# Side-chain swaps in a nanobody designed against a Tistrella S4 domain protein

The target was an RNA-binding S4 domain-containing protein from Tistrella, and the sequence used may represent one domain of it.

Target sequence: MLPTDDLALTAGVDAGRQRLDKWLWCARFYKSRTQAARLCADGLIRLNRMPVTKAAQMVKPGDVLTFSWGNRIRVVQVARLAERRGPAEEARGLYTDLRPVATAAPMLAETAATPA

Starting nanobody (VHH): EVQLVESGGRLVRTGGSLRLSCAASGLTSGDFLSSWFRQAPGKEREVVADIFLDDGRTWHADFVKGRFTISRDNAKNTVYLQMNSLKPEDTAVYYCARLSLLRGKYEFHWGQGTQVTVSS

Computed backbone of the complex, before any changes:
């Protein structure tokens, strides 16, 4: 599994941390953990403003991640650590999106589909 | 608390150029990401470009790559969007935004927007 994580557990210090590559995969930002680990190692993800340079980077609730996703930059705050890679609804509960990417379009006309 | 004021939006011809400015004032010490967004009528807001204020790294959306360039002047607390080779589809209100981290809290701040209109 993650041998560094097992060796780093101490009372009240590291109990609430998880590898960032696993968390990103469980949150469904990437299709594979290997891809997430490569992005962490390549400095393409920022943790609390700073580029990550280690594949073994740890993350905890409250941390803020900034990363490229699709063709845009995402900014999310970790809400909780992941127990597993669950369905999409569960994955969306792992984080809060801090960046508004869309608002409701104010000029969309409502269709008049009511039968007489 | 940061205040953002965009300027520079106007009517330009297709193929023209324009530089937008976003001046920041107030409490700016926690700012680390600045962005330009745009919103055309009836469409959702979309990110155009980002710049990290600490190291100057940039990102540009694919639909503006090679035509628009985000930049900064830290001495003036100002971020710019240089817009070249403008097309009618670039017509929108352009907003600047900043993400800051102050005392453990993340805040996202918007300017009021500046209208850019590109005519045929």
């Amino acid at each position: 599994m993650l041998p560094t994580d097992d060796l780093a557990l101490t009372a009240g210090v590291d109990a609430g941390r998880q590898r960032l590559d696993k968390w990103l995969w469980c949150a469904r930002f990437y299709k594979s953990r290997t891809q997430a680990a490569r992005l962490c190692a390549d400095g393409l993800i920022r943790l609390n403003r700073m580029p990550v340079t280690k594949a073994a980077q740890m993350v905890k609730p409250g941390d803020v991640l900034t990363f490229s996703w699709g063709n845009r930059i995402r900014v999310v705050q970790v809400a909780r650590l992941a127990e597993r890679r669950g369905p999409a609804e569960e994955a969306r509960g792992l984080y809060t999106d801090l960046r508004p990417v869309a608002t409701a379009a104010p000029m969309l006309a409502e269709t008049a589909a009511t039968p007489a | 608390e940061v205040q953002l004021v965009e300027s520079g939006g106007r009517l330009v011809r297709t193929g023209g150029s324009l530089r937008l400015s976003c001046a920041a004032s107030g409490l700016t010490s926690g700012d680390f990401l600045s962005s330009w967004f745009r919103q055309a009528p009836g469409k959702e807001r979309e990110v155009v470009a980002d710049i990290f204020l600490d190291d100057g790294r940039t990102w540009h959306a694919d639909f503006v790559k090679g035509r628009f360039t985000i930049s900064r002047d830290n001495a003036k607390n100002t971020v710019y969007l240089q817009m070249n080779s403008l097309k009618p589809e670039d017509t929108a209100v352009y907003y600047c935004a900043r993400l800051s981290l102050l005392r453990g809290k993340y805040e996202f701040h918007w300017g009021q927007g500046t209208q850019v209109t590109v005519s045929s």

The site combined strands bearing target V64, T66, I73 and V75 with loops bearing target R46, R49, L98, R99 and P100, so that arginines lay beside nonpolar surface. Numbering is sequential along each chain and follows no antibody scheme. Residues not marked as the target's belong to the binder.

All structures were predicted, and the binding outcomes were computed from their interfaces, not measured. Each mutant was made from and compared with the reference, the best design up to that point.

## CDR1 and CDR2 at the target's arginines

The CDR1 swap D31S left predicted affinity about the same. Aspartate and serine both only grazed target R49, suggesting that the charge here contributed little. The starting design remained the reference.

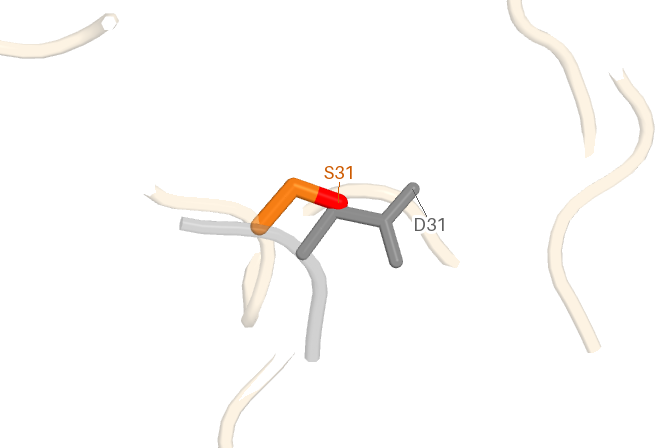
D31S, with no target residue near enough to draw; close-ups show the old side chain in gray, the new one in orange and target residues in blue. In every panel, a dashed line is a polar contact in that particular model; the text goes by what most predictions agree on, which may be fewer bonds.

With D50F and F52S in CDR2, predicted binding was far weaker. D50 had rested against target I73 and formed a salt bridge with target R99, while F52 had covered target R46 and T66. The mutant could not be placed reliably. Removing both a charge pair and an aromatic surface was a plausible cause, although their shares could not be separated.

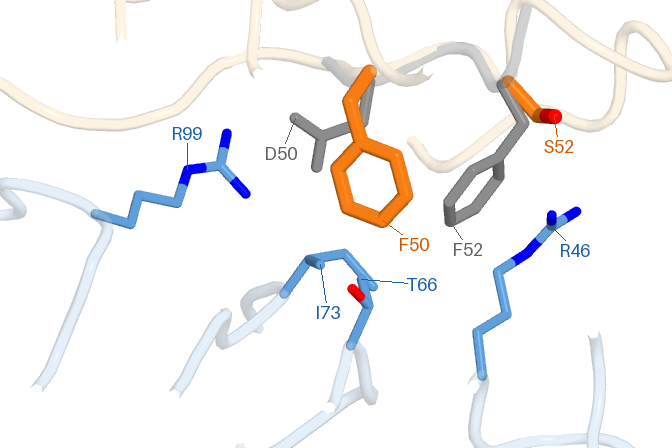
D50F and F52S with target R46, T66, I73 and R99.

The pair F32D and D55E was predicted to be harmless, but brought no gain and was not kept. In CDR1, D32 preserved the phenylalanine's contact with target R49 and added a salt bridge to target R46 and a hydrogen bond to target T66. In CDR2, E55 paired with target R46 as D55 had. The new polar bonds may only have repaid the cost of taking a carboxylate out of water.

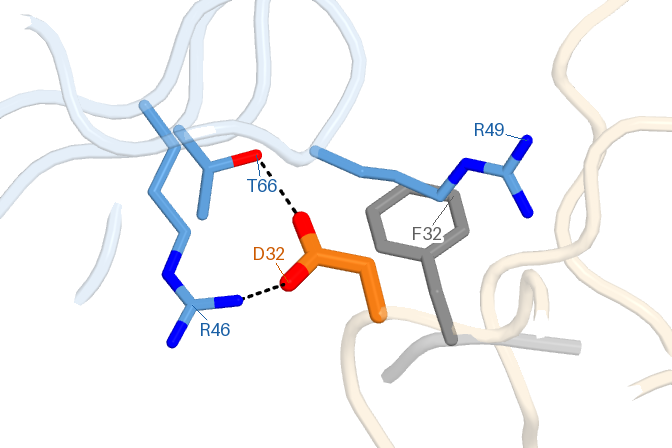
F32D beside target R46, R49 and T66.

A mutant carrying D31N, F52W and D55L scored below the reference. Its pose was uncertain, leaving only the old contacts as a guide. Leucine could not reproduce the salt bridge from D55 to target R46, and tryptophan may have been too bulky where F52 met target R46 and T66. D31 had made little contact to lose.

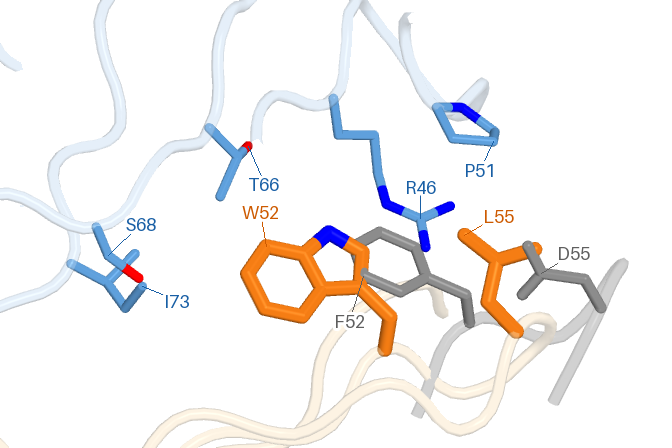
F52W and D55L with target R46, P51, T66, S68 and I73.

When F32L, D50E and D55N were combined, predicted affinity fell steeply, and no dependable pose emerged. The swaps removed the ring lying against target R49, lengthened the acid paired with target R99 and neutralized an acid paired with target R46. Even aspartate to glutamate can misplace a charge in a tight space, but no single swap could be blamed.

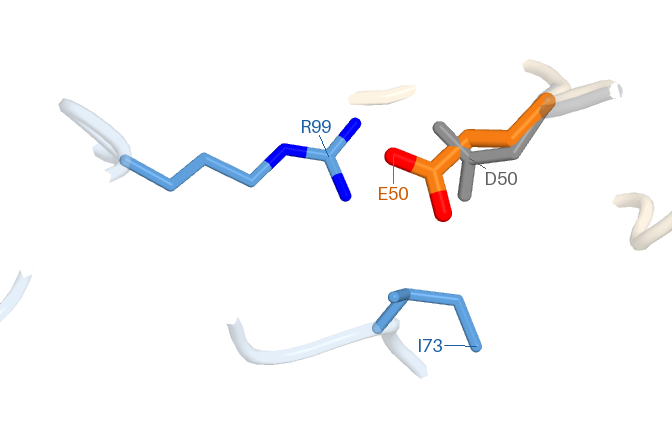
D50E with target I73 and R99.

## CDR3 and the edge of CDR1

Together, S29K, G104Q and Y106M raised predicted affinity, and this mutant became the reference. Neither S29 in CDR1 nor G104 in CDR3 had held a steady contact. In a shifted pose, K29 made a backbone hydrogen bond with target R49, while Q104 lay against target G62, hydrogen-bonded to target D63 and made a backbone hydrogen bond with target Q77. M106 stayed on target L98 but gave up the tyrosine's contact with target V64 and its hydrogen bond to target N48.

Elsewhere, L101 reached target V64 and gained a backbone hydrogen bond with target R49, and F32 reached target T66. The broader interface probably explained the gain, which belonged to the swaps as a group.

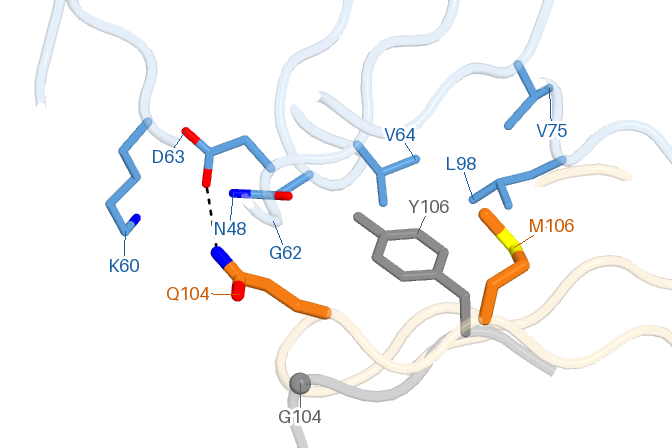
Y106M and G104Q with target residues including N48, G62, D63, V64 and L98.

## CDR1, CDR2 and the flanking CDR3 contacts

The predicted effect of D31N with D54R was strongly negative. Position 31 made no lasting contact in either form. At position 54, a salt bridge to target R46 gave way to a positive charge near target R49, making repulsion a likely contributor. R57 gained a hydrogen bond to the backbone of target G43, but the bonds from K29 to target R49 and from Q104 to target D63 disappeared, as did the contact of F52 with target I73.

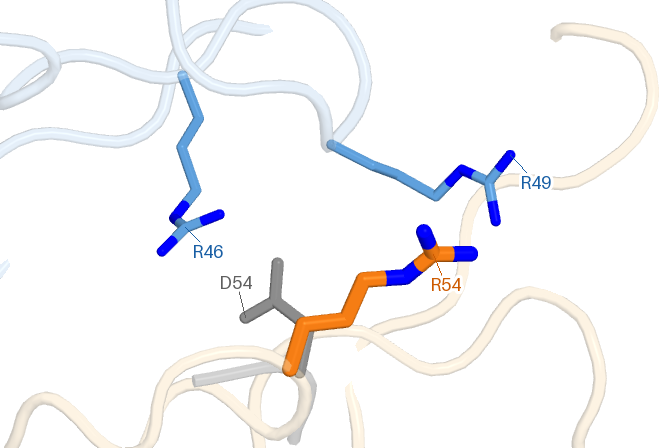
D54R with target R46 and R49.

On its own, D31G weakened predicted binding. Direct contacts did not explain this, since neither residue engaged the target steadily. The pose moved, however, and L101 lost its backbone bond with target R49 while Q104 let go of target G62 and D63. Because serine had been tolerated in the starting design, glycine's flexibility seemed a likelier cause than the missing charge.

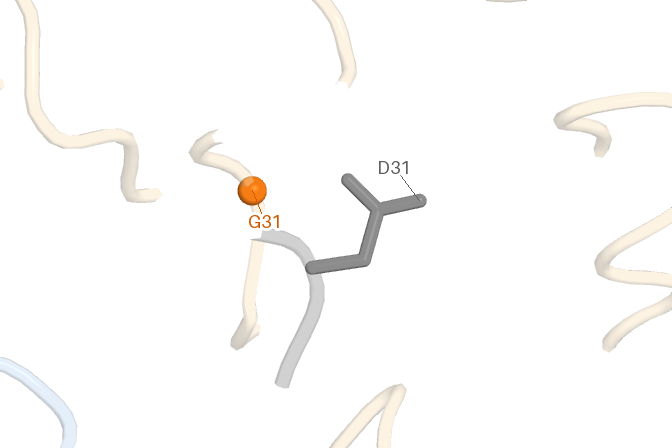
D31G, with no target residue close enough to be shown.

The combination of R57E, W59F and F108Y was predicted to be harmful. In CDR2, E57 removed a positive charge from the vicinity of target R46 but found no partner, and F59 kept the contact with target I73 while adding target S68. In CDR3, Y108 stayed against target R99 and hydrogen-bonded to it, but lost target P100. Q104 also slipped off target G62. The lost packing may have outweighed the apparently favorable changes, though these mixed contacts gave no clear answer.

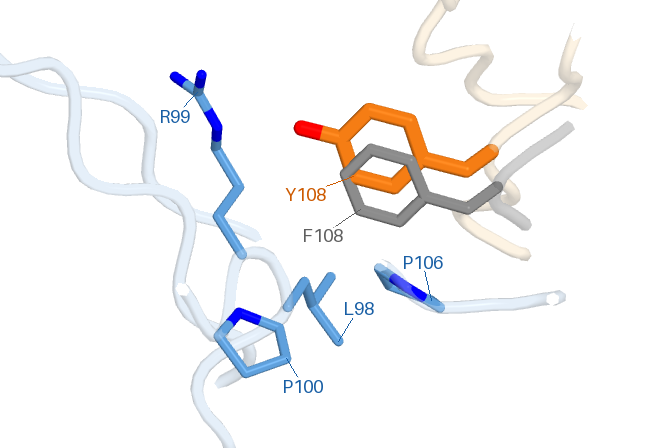
F108Y with target L98, R99, P100 and P106.

L33D and D54L together scored far below the reference. L33 in CDR1 had only brushed target I73 and V75, whereas D54 had been paired with target R46. The mutant had no reliable pose, but chemically it put a charge near nonpolar surface and took one away from an arginine partner.

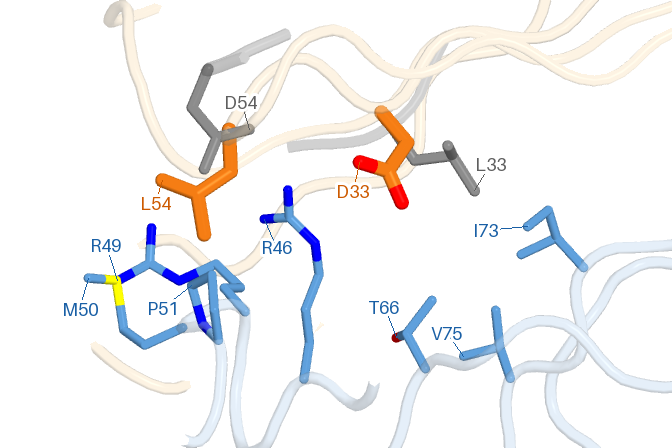
L33D and D54L with target residues including R46, R49, I73 and V75.

After the single swap L33N, predicted affinity dropped sharply, and the binder again could not be positioned with confidence. Position 33 thus mattered even with D54 intact. Its faint contact with target I73 and V75 hardly accounted for so large a loss. Leucine may instead have supported the shape of CDR1, a nonpolar role that neither asparagine nor aspartate would fill.

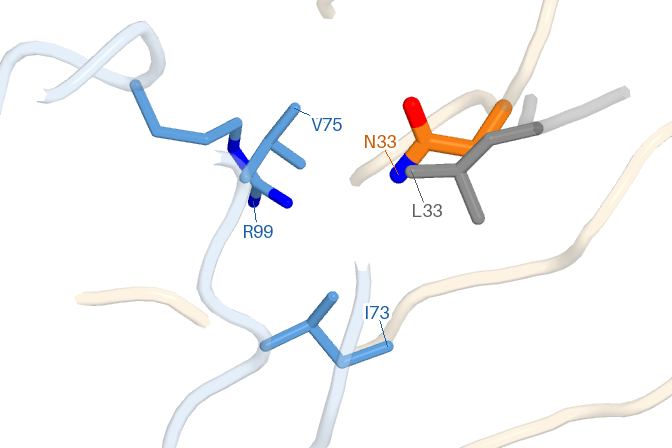
L33N with target I73, V75 and R99.

For G30P, F52L and D54K, predicted binding was much weaker, and the new contacts could not be assigned. G30 had been at the fringe of target R49, F52 had lain across target R46, T66 and I73, and D54 had bridged to target R46. Proline could have constrained CDR1, leucine lacked the flat ring, and lysine reversed a charge facing arginine. Any of these might have contributed.

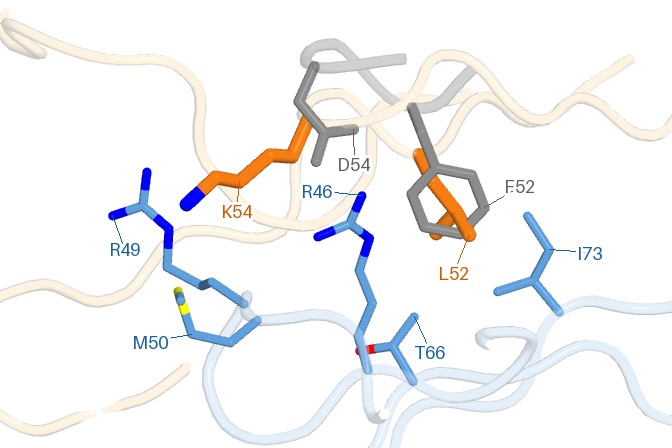
F52L and D54K with target R46, R49, M50, T66 and I73.

Introducing D50W, R57W and Q104L had a large negative predicted effect, with no trustworthy pose. Tryptophan could not replace the salt bridge from D50 to target R99, nor could a leucine side chain hydrogen-bond to target D63 as Q104 had. Any relief from removing the charge of R57 near target R46 was apparently insufficient.

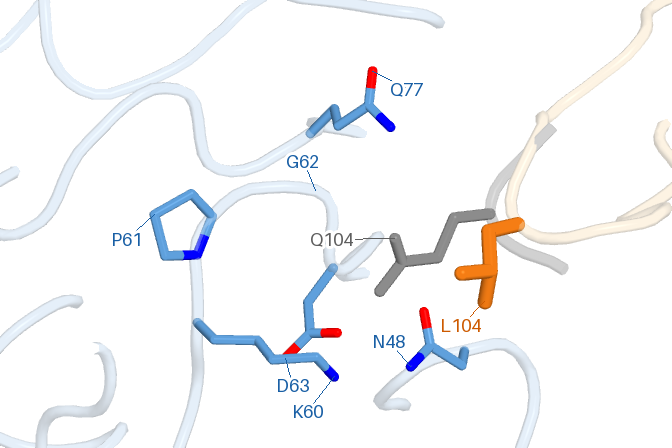
Q104L with target residues including G62, D63 and Q77.

## CDR3 beside target R99

The F108I mutant scored above the reference and replaced it. Phenylalanine had rested on target R99 and P100, whereas isoleucine only skimmed target L98 and R99. As the pose shifted, S35 gained a hydrogen bond to target R99 and L99 settled against the same arginine. R57 traded its proximity to target R46 for a hydrogen bond to the backbone of target G43, while K29 lost its bond with target R49. The smaller side chain may have let its neighbors fit better, at the expense of its own contacts.

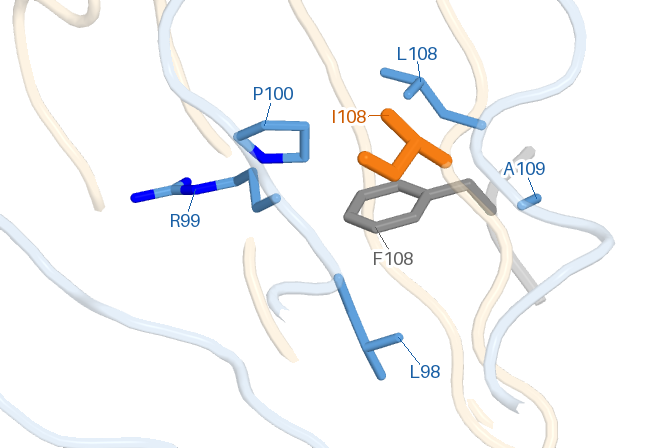
F108I with target residues including L98, R99 and P100.

## CDR1 and CDR2 around target R46 and T66

D54E lowered predicted affinity despite conserving the charge. The salt bridge to target R46 was lost, leaving glutamate in marginal contact with target R49, and R57 no longer bonded to target G43. One extra methylene apparently carried the carboxylate out of position.

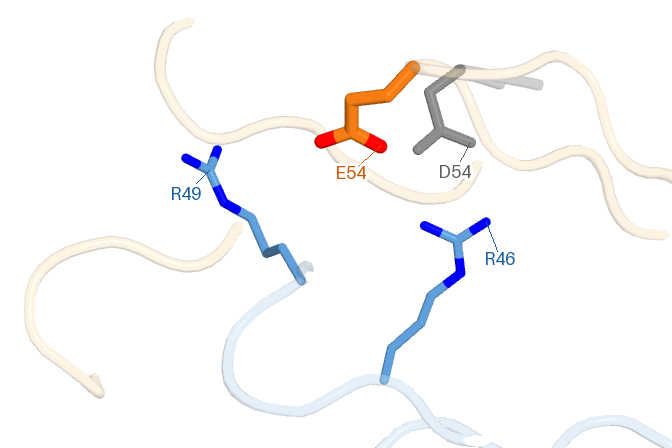
D54E with target R46 and R49.

With F32W and W59Y, predicted binding was stronger, and both swaps entered the reference. F32 had lain against target R49 and T66. In the adjusted pose, W32 retained target R49, extended to target V75 and hydrogen-bonded to target T66, consistent with an indole offering both a broad face and an NH donor. Y59 kept the contact with target I73 and added target S68, while R57 lost its bond to target G43. Neither swap was tested alone, so the credit could not be divided.

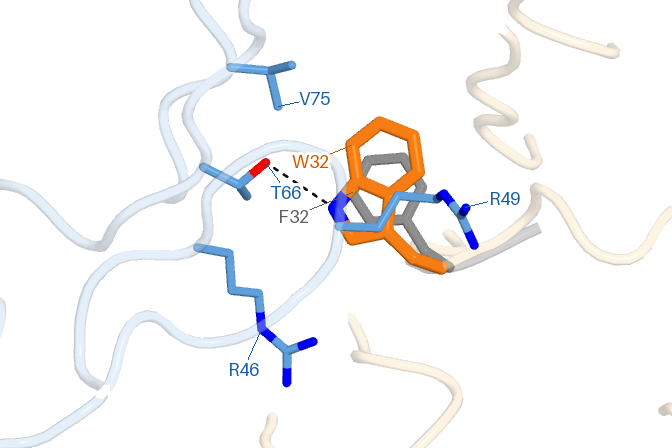
F32W with target R46, R49, T66 and V75.

The swap F52E was predicted to be very harmful. Glutamate formed a salt bridge with target R46 but gave up the ring's packing across target R46, T66 and I73. Added contact between W32 and target T66 did not make up the difference. This position appeared to need nonpolar coverage more than another charge pair.

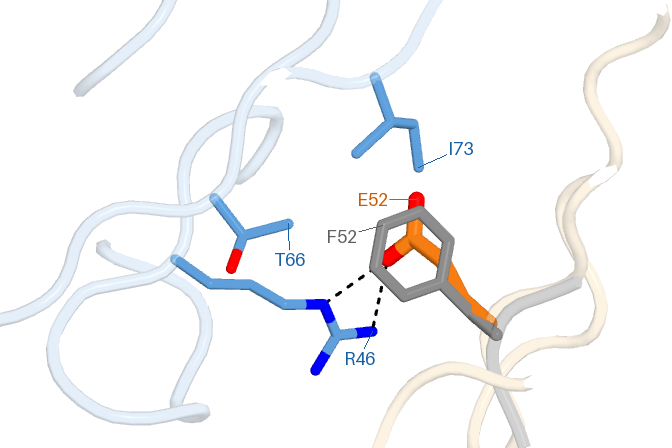
F52E with target R46, T66 and I73.

## The interface as a whole

The best design carried S29K, F32W, W59Y, G104Q, Y106M and F108I. It scored far above the starting nanobody, and its interface was predicted with confidence.

Final sequence: EVQLVESGGRLVRTGGSLRLSCAASGLTKGDWLSSWFRQAPGKEREVVADIFLDDGRTYHADFVKGRFTISRDNAKNTVYLQMNSLKPEDTAVYYCARLSLLRQKMEIHWGQGTQVTVSS

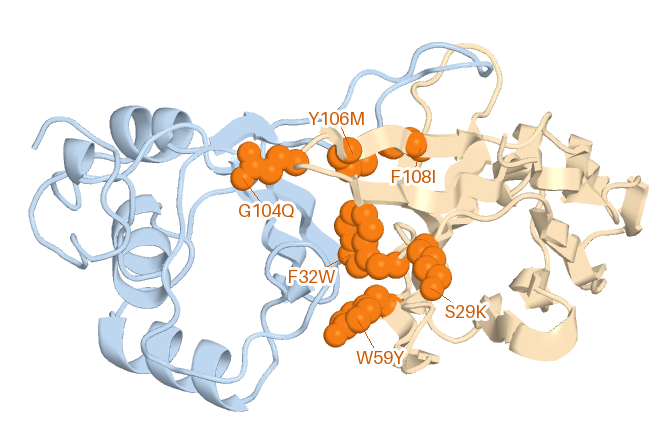
The final complex, with the target in pale blue, the binder in pale orange and side chains that differ from the start as orange spheres.

The predictions favored short acids placed precisely against the target's arginines: D54 and D55 at target R46, and D50 at target R99. The evidence was clearest for D54, where even glutamate scored lower. D50 and D55 were changed only alongside other residues, and glutamate at 55 was tolerated in one such pair. Over the target's strands, the favored residues were aromatic, with phenylalanine at 52 and, jointly, tryptophan at 32 and tyrosine at 59.

In CDR3, the predictions favored a polar Q104 facing target D63 and Q77, introduced together with K29 and with M106 on target L98. Aliphatic side chains supplied the rest: L99 on target V75 and R99, L101 on target N48, R49 and V64, and I108, which rested on target R99 and P100 in the final model. S35 and the framework residues F37 and V47 completed the surroundings of target R99.

The changes to avoid, as predicted, were a positive or longer side chain at 54, a polar residue at 33, glycine at 31, loss of the ring at 52 and, less certainly, replacement of D50. For this arginine-rich site, the models favored negative charge only where it fitted the geometry and preserved the nonpolar packing.